Antibody mutations against a Microbotryum protein

The antibody covers a mostly helical surface of BZ3500_MvSof-1268-A1-R1_Chr1-3g01718, a Microbotryum protein, where lysines and acidic side chains lie among a few hydrophobic ones. Every structure and outcome here is computed, and none rests on a binding measurement.

Target, possibly one domain of the protein: MLMGSLDCLSHGLKLPATAQLVYCSGQIHSENGPGGTVVVQGSTADKTKMIIGNLEKVLKAGGSSLTQLVKVNIYITSFDFFGEMNEIYNELIPNPKPPRTCVCVKDLPFGAQIEIECTGWTED

Starting antibody Fv: VH: QVQLQQSGAELAKPGASVNLSCKASGYTFTSHYLHWVKQRPGQGLEWIGYINTGSGFISYNQQFKDKATLTADKSSSTAYMQLSRLTYEDSSVYYCARQLKSKTGPLSPLDVWGTGTTVTVSS VL: DVLMTQIPLSLPVSLGDQASISCRSSQNLTLSEILKSLEWYLQKPGQSPKLLIYKISNRASGVPDRFSGSGSGTDFTLKISRVEAEDLGVYYCFQGLFTPYTFGSGTKLEIK

Predicted complex (target, then binder):
Amino acid sequence: MLMGSLDCLSHGLKLPATAQLVYCSGQIHSENGPGGTVVVQGSTADKTKMIIGNLEKVLKAGGSSLTQLVKVNIYITSFDFFGEMNEIYNELIPNPKPPRTCVCVKDLPFGAQIEIECTGWTED
Amino acid sequence: QVQLQQSGAELAKPGASVNLSCKASGYTFTSHYLHWVKQRPGQGLEWIGYINTGSGFISYNQQFKDKATLTADKSSSTAYMQLSRLTYEDSSVYYCARQLKSKTGPLSPLDVWGTGTTVTVSS
Amino acid sequence: DVLMTQIPLSLPVSLGDQASISCRSSQNLTLSEILKSLEWYLQKPGQSPKLLIYKISNRASGVPDRFSGSGSGTDFTLKISRVEAEDLGVYYCFQGLFTPYTFGSGTKLEIK
Repeated sequence: MLMGSLDCLSHGLKLPATAQLVYCSGQIHSENGPGGTVVVQGSTADKTKMIIGNLEKVLKAGGSSLTQLVKVNIYITSFDFFGEMNEIYNELIPNPKPPRTCVCVKDLPFGAQIEIECTGWTED
Repeated sequence: QVQLQQSGAELAKPGASVNLSCKASGYTFTSHYLHWVKQRPGQGLEWIGYINTGSGFISYNQQFKDKATLTADKSSSTAYMQLSRLTYEDSSVYYCARQLKSKTGPLSPLDVWGTGTTVTVSS
Repeated sequence: DVLMTQIPLSLPVSLGDQASISCRSSQNLTLSEILKSLEWYLQKPGQSPKLLIYKISNRASGVPDRFSGSGSGTDFTLKISRVEAEDLGVYYCFQGLFTPYTFGSGTKLEIK
């Protein structure tokens, strides 16, 4: 059950008692390759796409999906990134949007500009 | 029927500006993205940028950031692209195209293209 | 920028032939289930481009089943099983994953 909404979020979510939770570590705009972890270069849009793609992989490994999000937390190092990040978020995250928090922090690992963590649900 | 009707041919002198229009019909204008694409005579396609006609967010190809200005008028369901400080290199056909927003998932294609507007820059 | 290389640039055929067009990208275009973007467009002479294939292998509405798309990573292929006269024109691959979005240089399908 969703409780009120904005374009990029719902104010709350209620789950049935039978739901299982999938907790995902925060993801930054990086990928793993033969030479190790690489931070993706490019626009804020490209970085946001990489992060959400990484979250999708983690959710699916846990039997969940981007359509089964409970809560999303967004950490950025400057609000200059917010508009473009939010545009991509709204494109990639399915409706109805989950509850979301976004805060500006001093620094992120590996000099990342954006980190997103989430919790998903499943009944498997 | 979804349609994108573009304005007629433009003849302009170097240094001038032109304003190209793309009128949408047959769908909810503010629920989709609208892209602009350049095609020089006898050549391939170049992506210029897009506008979210609902939010007003704009993404430009860096090569066009100082050349093109994208706007939209929600009341007339019309998108505009102004080309400024025209040069002979700006002589091209310019297309608008809708990015499909569908349940097939994100990163949807450019599913409907406009009729194209020819811009000719000459002395 | 993601470079999209099409081979061949010109593809002369006889009607009824099978045709195959290659598109290679300078970056991986199939990063995840939601992060994949590879389209094919056909531009017939004097017309606007039209969508044929989206997300690598999905035919757009009204596109005949003689058109098929395949590939992953950086290598993608468009195939036409039996070329008809209405298939002639220039084919472009396109990626909308990394900004700026880019088209291939085009492949002209033409009669021998």

Residues are numbered sequentially along each chain. Each candidate is made from, and compared with, the working design, meaning the best one so far.

Would heavy-chain Y50→T with L107→A be a gain or a loss for binding?

Prediction: A large loss. Y50 only grazes target E87 and I88, while L107, in CDR-H3, rests on target L92 and hydrogen-bonds through its backbone to E91. With both shortened, no reliable complex emerges. Lost packing is a plausible cause, but neither mutation can be singled out.

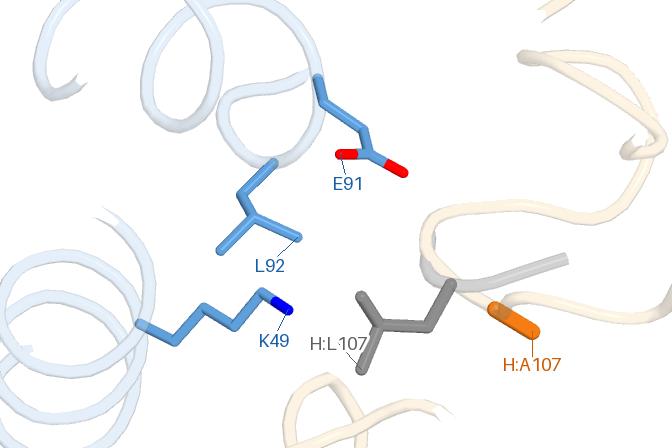
Heavy-chain L107→A near target K49, E91 and L92, with the old side chain gray, the new one orange and target residues blue. In every panel, a dashed line is a polar contact in that particular model; a bond that most other predictions lack is treated as absent in the text.

Is the light-chain I34→M, L35→F candidate a stronger binder than the working design?

Prediction: No, far weaker. In CDR-L1, I34 lies against target E56 and L66, and L35 against K49, G53 and L92. The candidate has no dependable pose. Both replacements are hydrophobic, so the trouble may be shape or bulk.

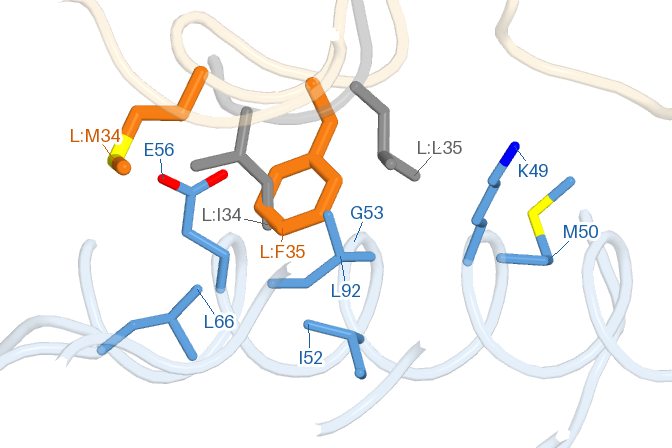
Light-chain I34→M and L35→F near target K49, G53, E56, L66 and L92.

Does heavy-chain F57→Y lose or gain affinity?

Prediction: Neither. Both rings lie against target E84 and E87 from this CDR-H2 position, and the added hydroxyl makes no new contact.

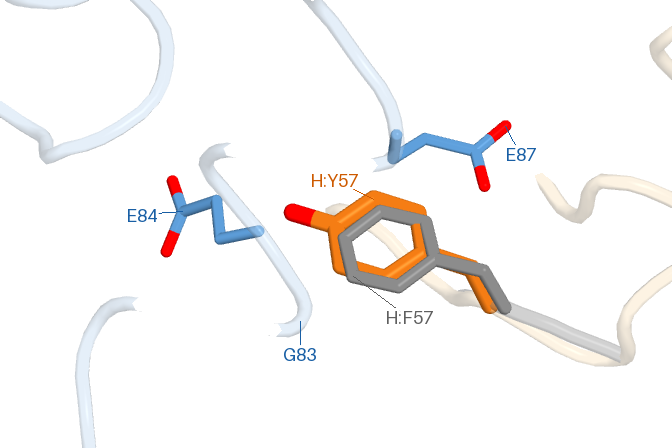
Heavy-chain F57→Y near target E84 and E87.

Could heavy-chain N52→G weaken the interaction?

Prediction: Yes, severely. N52, in CDR-H2, touches target E87 and hydrogen-bonds to it. Glycine has no amide side chain to offer the carboxylate and may also loosen the loop, which could explain why the pose becomes uncertain.

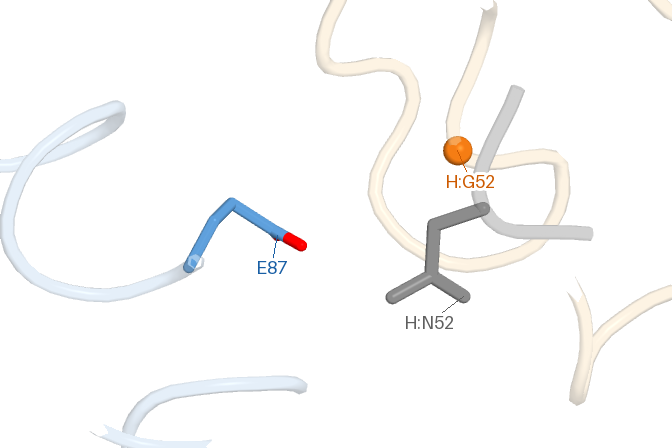
Heavy-chain N52→G near target E87.

Is the heavy-chain F57→R candidate worse at binding than the working design?

Prediction: Yes, worse. Arginine keeps contact with target E84 and E87 and adds a salt bridge to E87. Elsewhere, heavy-chain Y33 settles against E87 and L107 leaves target L92. Opposite charge apparently does not make up for a flat, rigid ring.

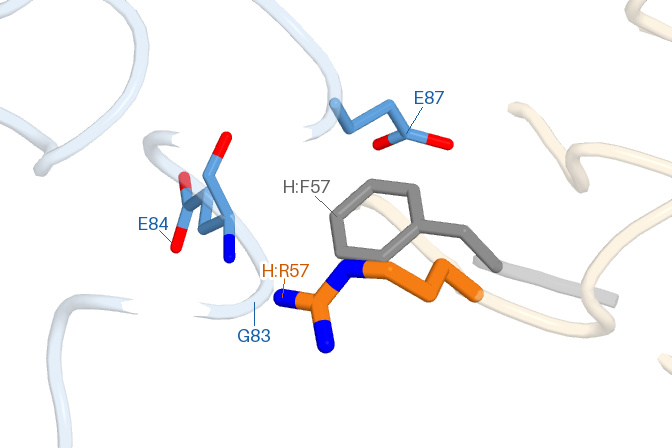
Heavy-chain F57→R near target E84 and E87.

With light-chain S32→G, is binding tightened or loosened?

Prediction: Seemingly neither. This CDR-L1 serine's hydrogen bond to target E56 disappears, as does the backbone bond from light-chain L31 to target K57, while heavy-chain Y33 gains contact with target E87. The lost bonds appear dispensable in this setting.

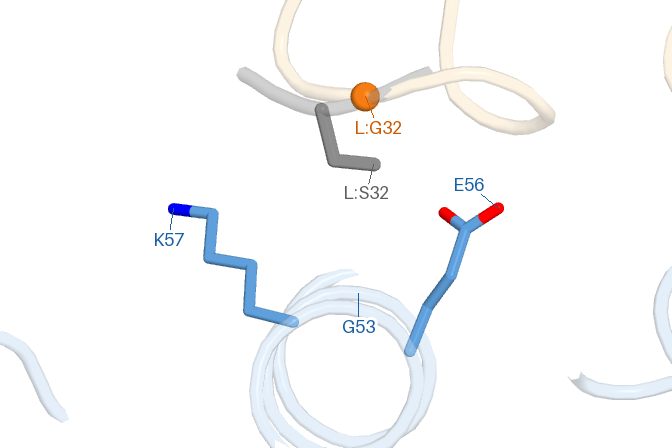
Light-chain S32→G near target G53, E56 and K57.

Would light-chain L31→Y be a gain or a loss for binding?

Prediction: A gain. Leucine offers only a backbone hydrogen bond to target K57. Tyrosine keeps it, lies across M50, N54 and K57, and hydrogen-bonds to N54. Light-chain S32, I34 and F98 also gain contacts, although heavy-chain L107 leaves target L92. The broad ring probably covers helix surface that leucine leaves open. This candidate becomes the working design.

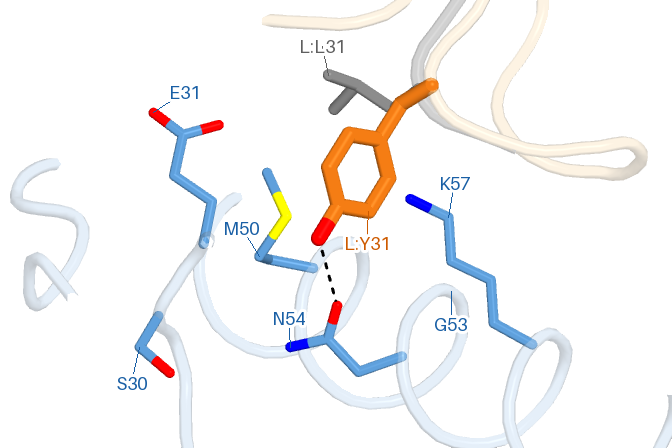
Light-chain L31→Y near target M50, G53, N54 and K57.

Is the heavy-chain S55→F candidate a stronger binder than the working design?

Prediction: No, much weaker. S55, in CDR-H2, hydrogen-bonds to target E87. Phenylalanine cannot donate that bond and would put a bulky nonpolar ring beside a charge, which may be why no convincing complex forms.

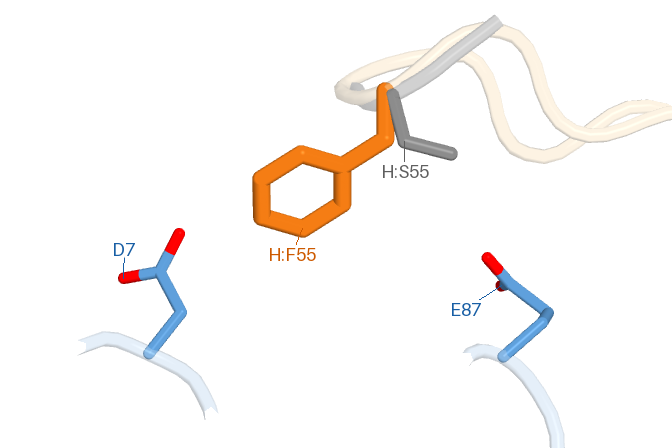
Heavy-chain S55→F, laid onto the earlier design's pose, near target D7 and E87.

Does light-chain S32→Q with F98→Y lose or gain affinity?

Prediction: It loses a great deal. S32 hydrogen-bonds to target E56 and touches K57, while F98, in CDR-L3, rests on D46 and M50. The candidate cannot be placed reliably. Glutamine may crowd the helix, or the new hydroxyl may fit poorly, but the two effects cannot be separated.

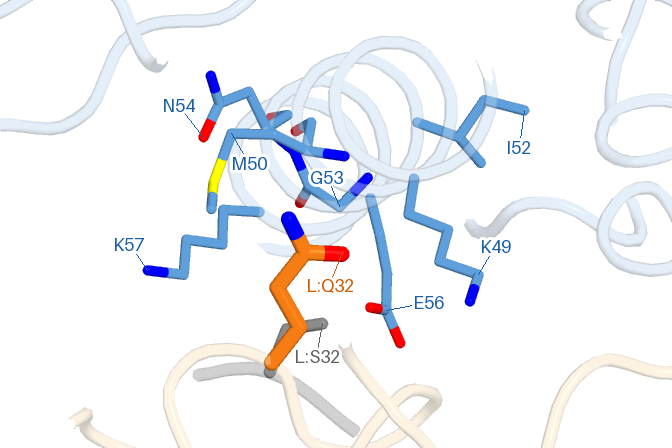
Light-chain S32→Q, laid onto the earlier design's pose, near target G53, E56 and K57.

Could light-chain L97→K weaken the interaction?

Prediction: Yes, greatly. This CDR-L3 position keeps its backbone bond to target K49, and lysine adds a salt bridge to target E31. However, light-chain Y31 and S32 lose their hydrogen bonds to target N54 and E56, and heavy-chain P106 leaves target L92. A positive charge near K49 may unsettle the wider interface.

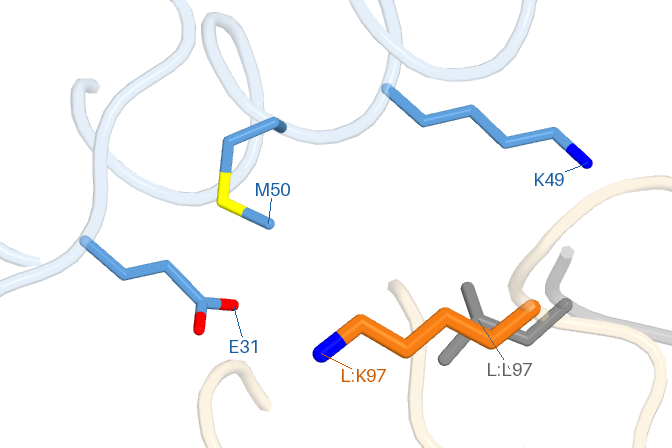
Light-chain L97→K near target E31, K49 and M50.

Is the candidate with heavy-chain Y33→H and light-chain I34→T worse at binding than the working design?

Prediction: No, it is better. In CDR-H1, Y33 hydrogen-bonds to target E87 and E91, which histidine only brushes. Threonine gives up isoleucine's packing on target I52, E56, L66 and L92, but keeps the backbone bond to E56 and adds a side-chain bond to it. Light-chain Y31 also reaches target G53. A small hydroxyl group may suit the glutamate, though neither mutation can be credited alone. Both are carried forward.

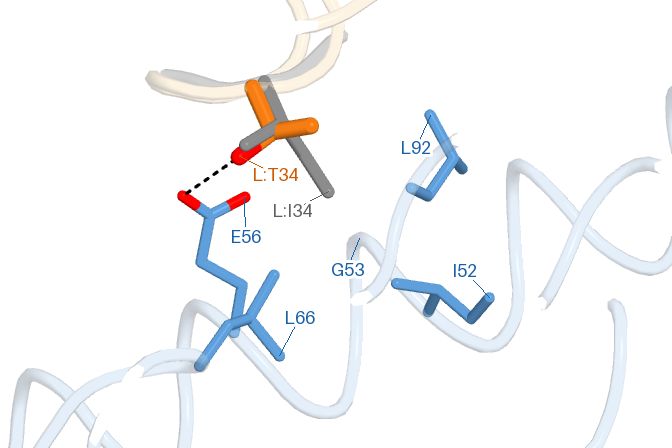
Light-chain I34→T near target I52, E56, L66 and L92.

With light-chain Y31→A and L35→R, is binding tightened or loosened?

Prediction: Loosened, and by a lot. Alanine removes the ring covering target M50, G53 and K57, and arginine puts a positive charge where leucine meets target K49 and G53. Either change could account for the lack of a trustworthy pose.

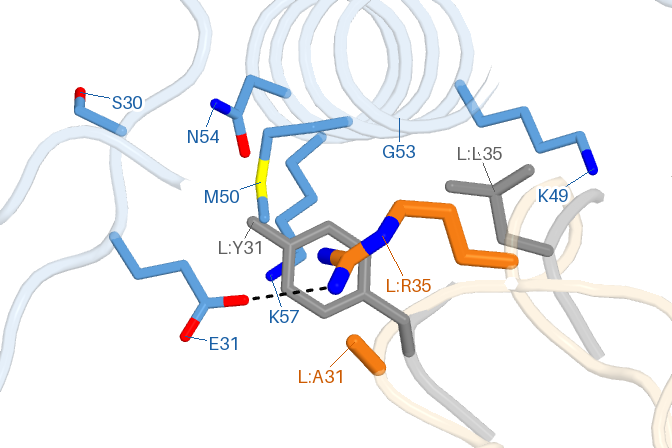
Light-chain Y31→A and L35→R near target K49, M50, G53 and K57.

Would heavy-chain F57→K be a gain or a loss for binding?

Prediction: A loss. Lysine touches target E87 but no longer E84, and heavy-chain S55 loses its hydrogen bond to E87, although light-chain L35 gains contact with target L92. As with arginine, a flexible cation seems a poor substitute for the ring, even beside two glutamates.

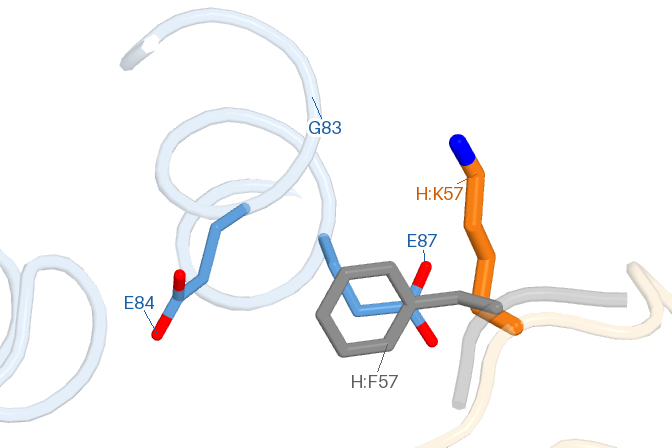
Heavy-chain F57→K near target E84 and E87.

Is the light-chain Y31→F candidate a stronger binder than the working design?

Prediction: No, about equivalent. Phenylalanine keeps the packing on target M50, G53 and K57 and the backbone bond to K57, but lacks the hydrogen bond to N54. This suggests that the ring supplies most of tyrosine's advantage over leucine.

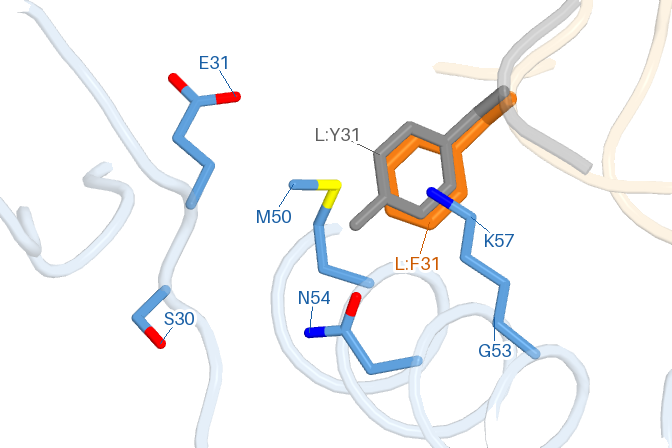
Light-chain Y31→F near target M50, G53, N54 and K57.

Does light-chain S32→G lose or gain affinity in the present working design?

Prediction: It loses affinity. The hydrogen bond to target E56 goes, as does the backbone bond from light-chain Y31 to target K57, while light-chain E33 approaches both the like-charged target E56 and K60. The same two bonds were lost earlier without cost, so the contacts do not fully explain the difference. With Y31 and T34 present, the loop may depend more on serine.

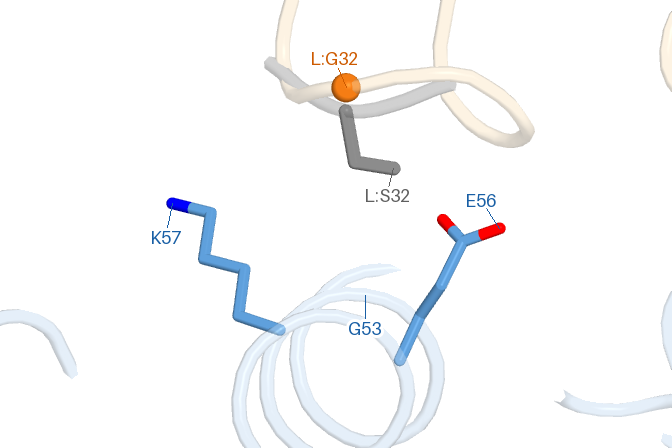
Light-chain S32→G near target G53, E56 and K57.

Could light-chain F98→W weaken the interaction?

Prediction: Unlikely; it should strengthen it. Tryptophan stays against target D46 but loses phenylalanine's contact with M50. Light-chain S32 gains contact with target G53 and L35 with target L92, while light-chain E33 comes close to target E56. The larger ring may help seat the light chain, though its own contacts do not explain the gain. W98 joins the working design.

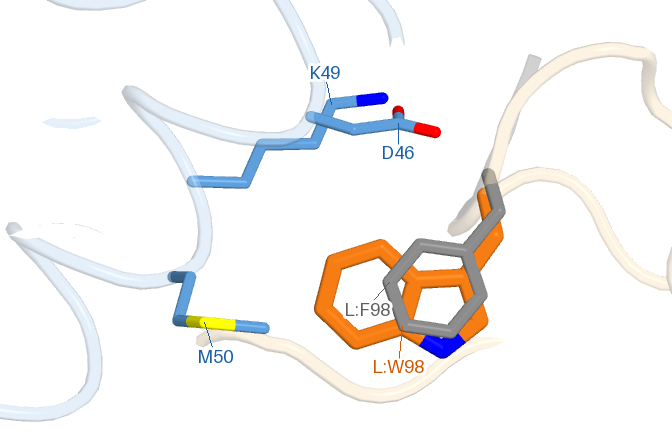
Light-chain F98→W near target D46, K49 and M50.

With W98 in place on the light chain, is the heavy-chain F57→Y candidate worse at binding than the working design?

Prediction: No, they are comparable. Tyrosine keeps the packing on target E84 and E87 and now hydrogen-bonds to E84, with no clear benefit, perhaps because water serves that carboxylate equally well. F57 stays.

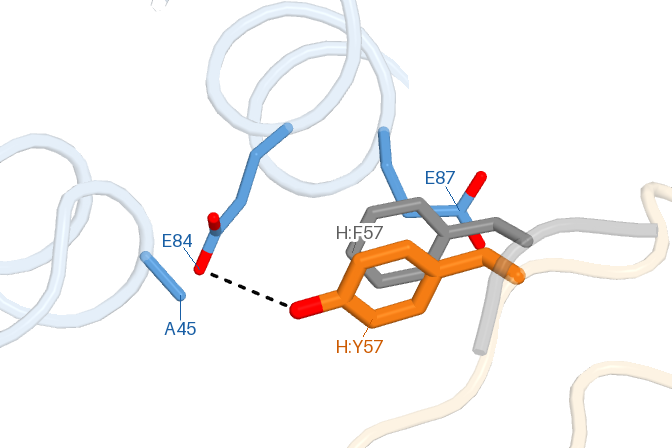
Heavy-chain F57→Y near target A45, E84 and E87.

The best design overall carries heavy-chain Y33→H and light-chain L31→Y, I34→T and F98→W. It is predicted to bind far better than the starting antibody, with a confidently modelled interface.

Final design: VH: QVQLQQSGAELAKPGASVNLSCKASGYTFTSHHLHWVKQRPGQGLEWIGYINTGSGFISYNQQFKDKATLTADKSSSTAYMQLSRLTYEDSSVYYCARQLKSKTGPLSPLDVWGTGTTVTVSS VL: DVLMTQIPLSLPVSLGDQASISCRSSQNLTYSETLKSLEWYLQKPGQSPKLLIYKISNRASGVPDRFSGSGSGTDFTLKISRVEAEDLGVYYCFQGLWTPYTFGSGTKLEIK

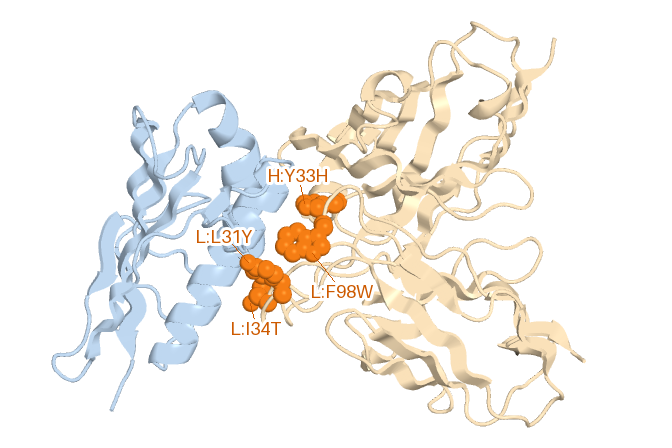
The whole final complex, with the target pale blue, the antibody pale orange and the side chains that differ from the start as orange spheres.

Along the target helix bearing M50 to K57, the predictions favor an aromatic ring at light-chain 31 and small hydroxyl side chains at 32 and 34 facing E56. T34 is supported only together with heavy-chain H33. Around target D46 and K49, they favor tryptophan at light-chain 98 and leucine over lysine at 97. Light-chain L35 packing, and the hydrogen bonds of T99 to target S43 and D46 and of Y101 to K49, also persist, though none is tested alone.

At target E84 and E87, the predictions favor neutral hydrogen-bond donors at heavy-chain 52 and 55, with phenylalanine or tyrosine at 57. Heavy-chain P106 and L107 supply nonpolar cover for target L92. The predictions argue against removing the side chain at heavy-chain 52, adding a bulky ring at 55, or introducing a positive charge at heavy-chain 57 or light-chain 97, even where it makes a salt bridge.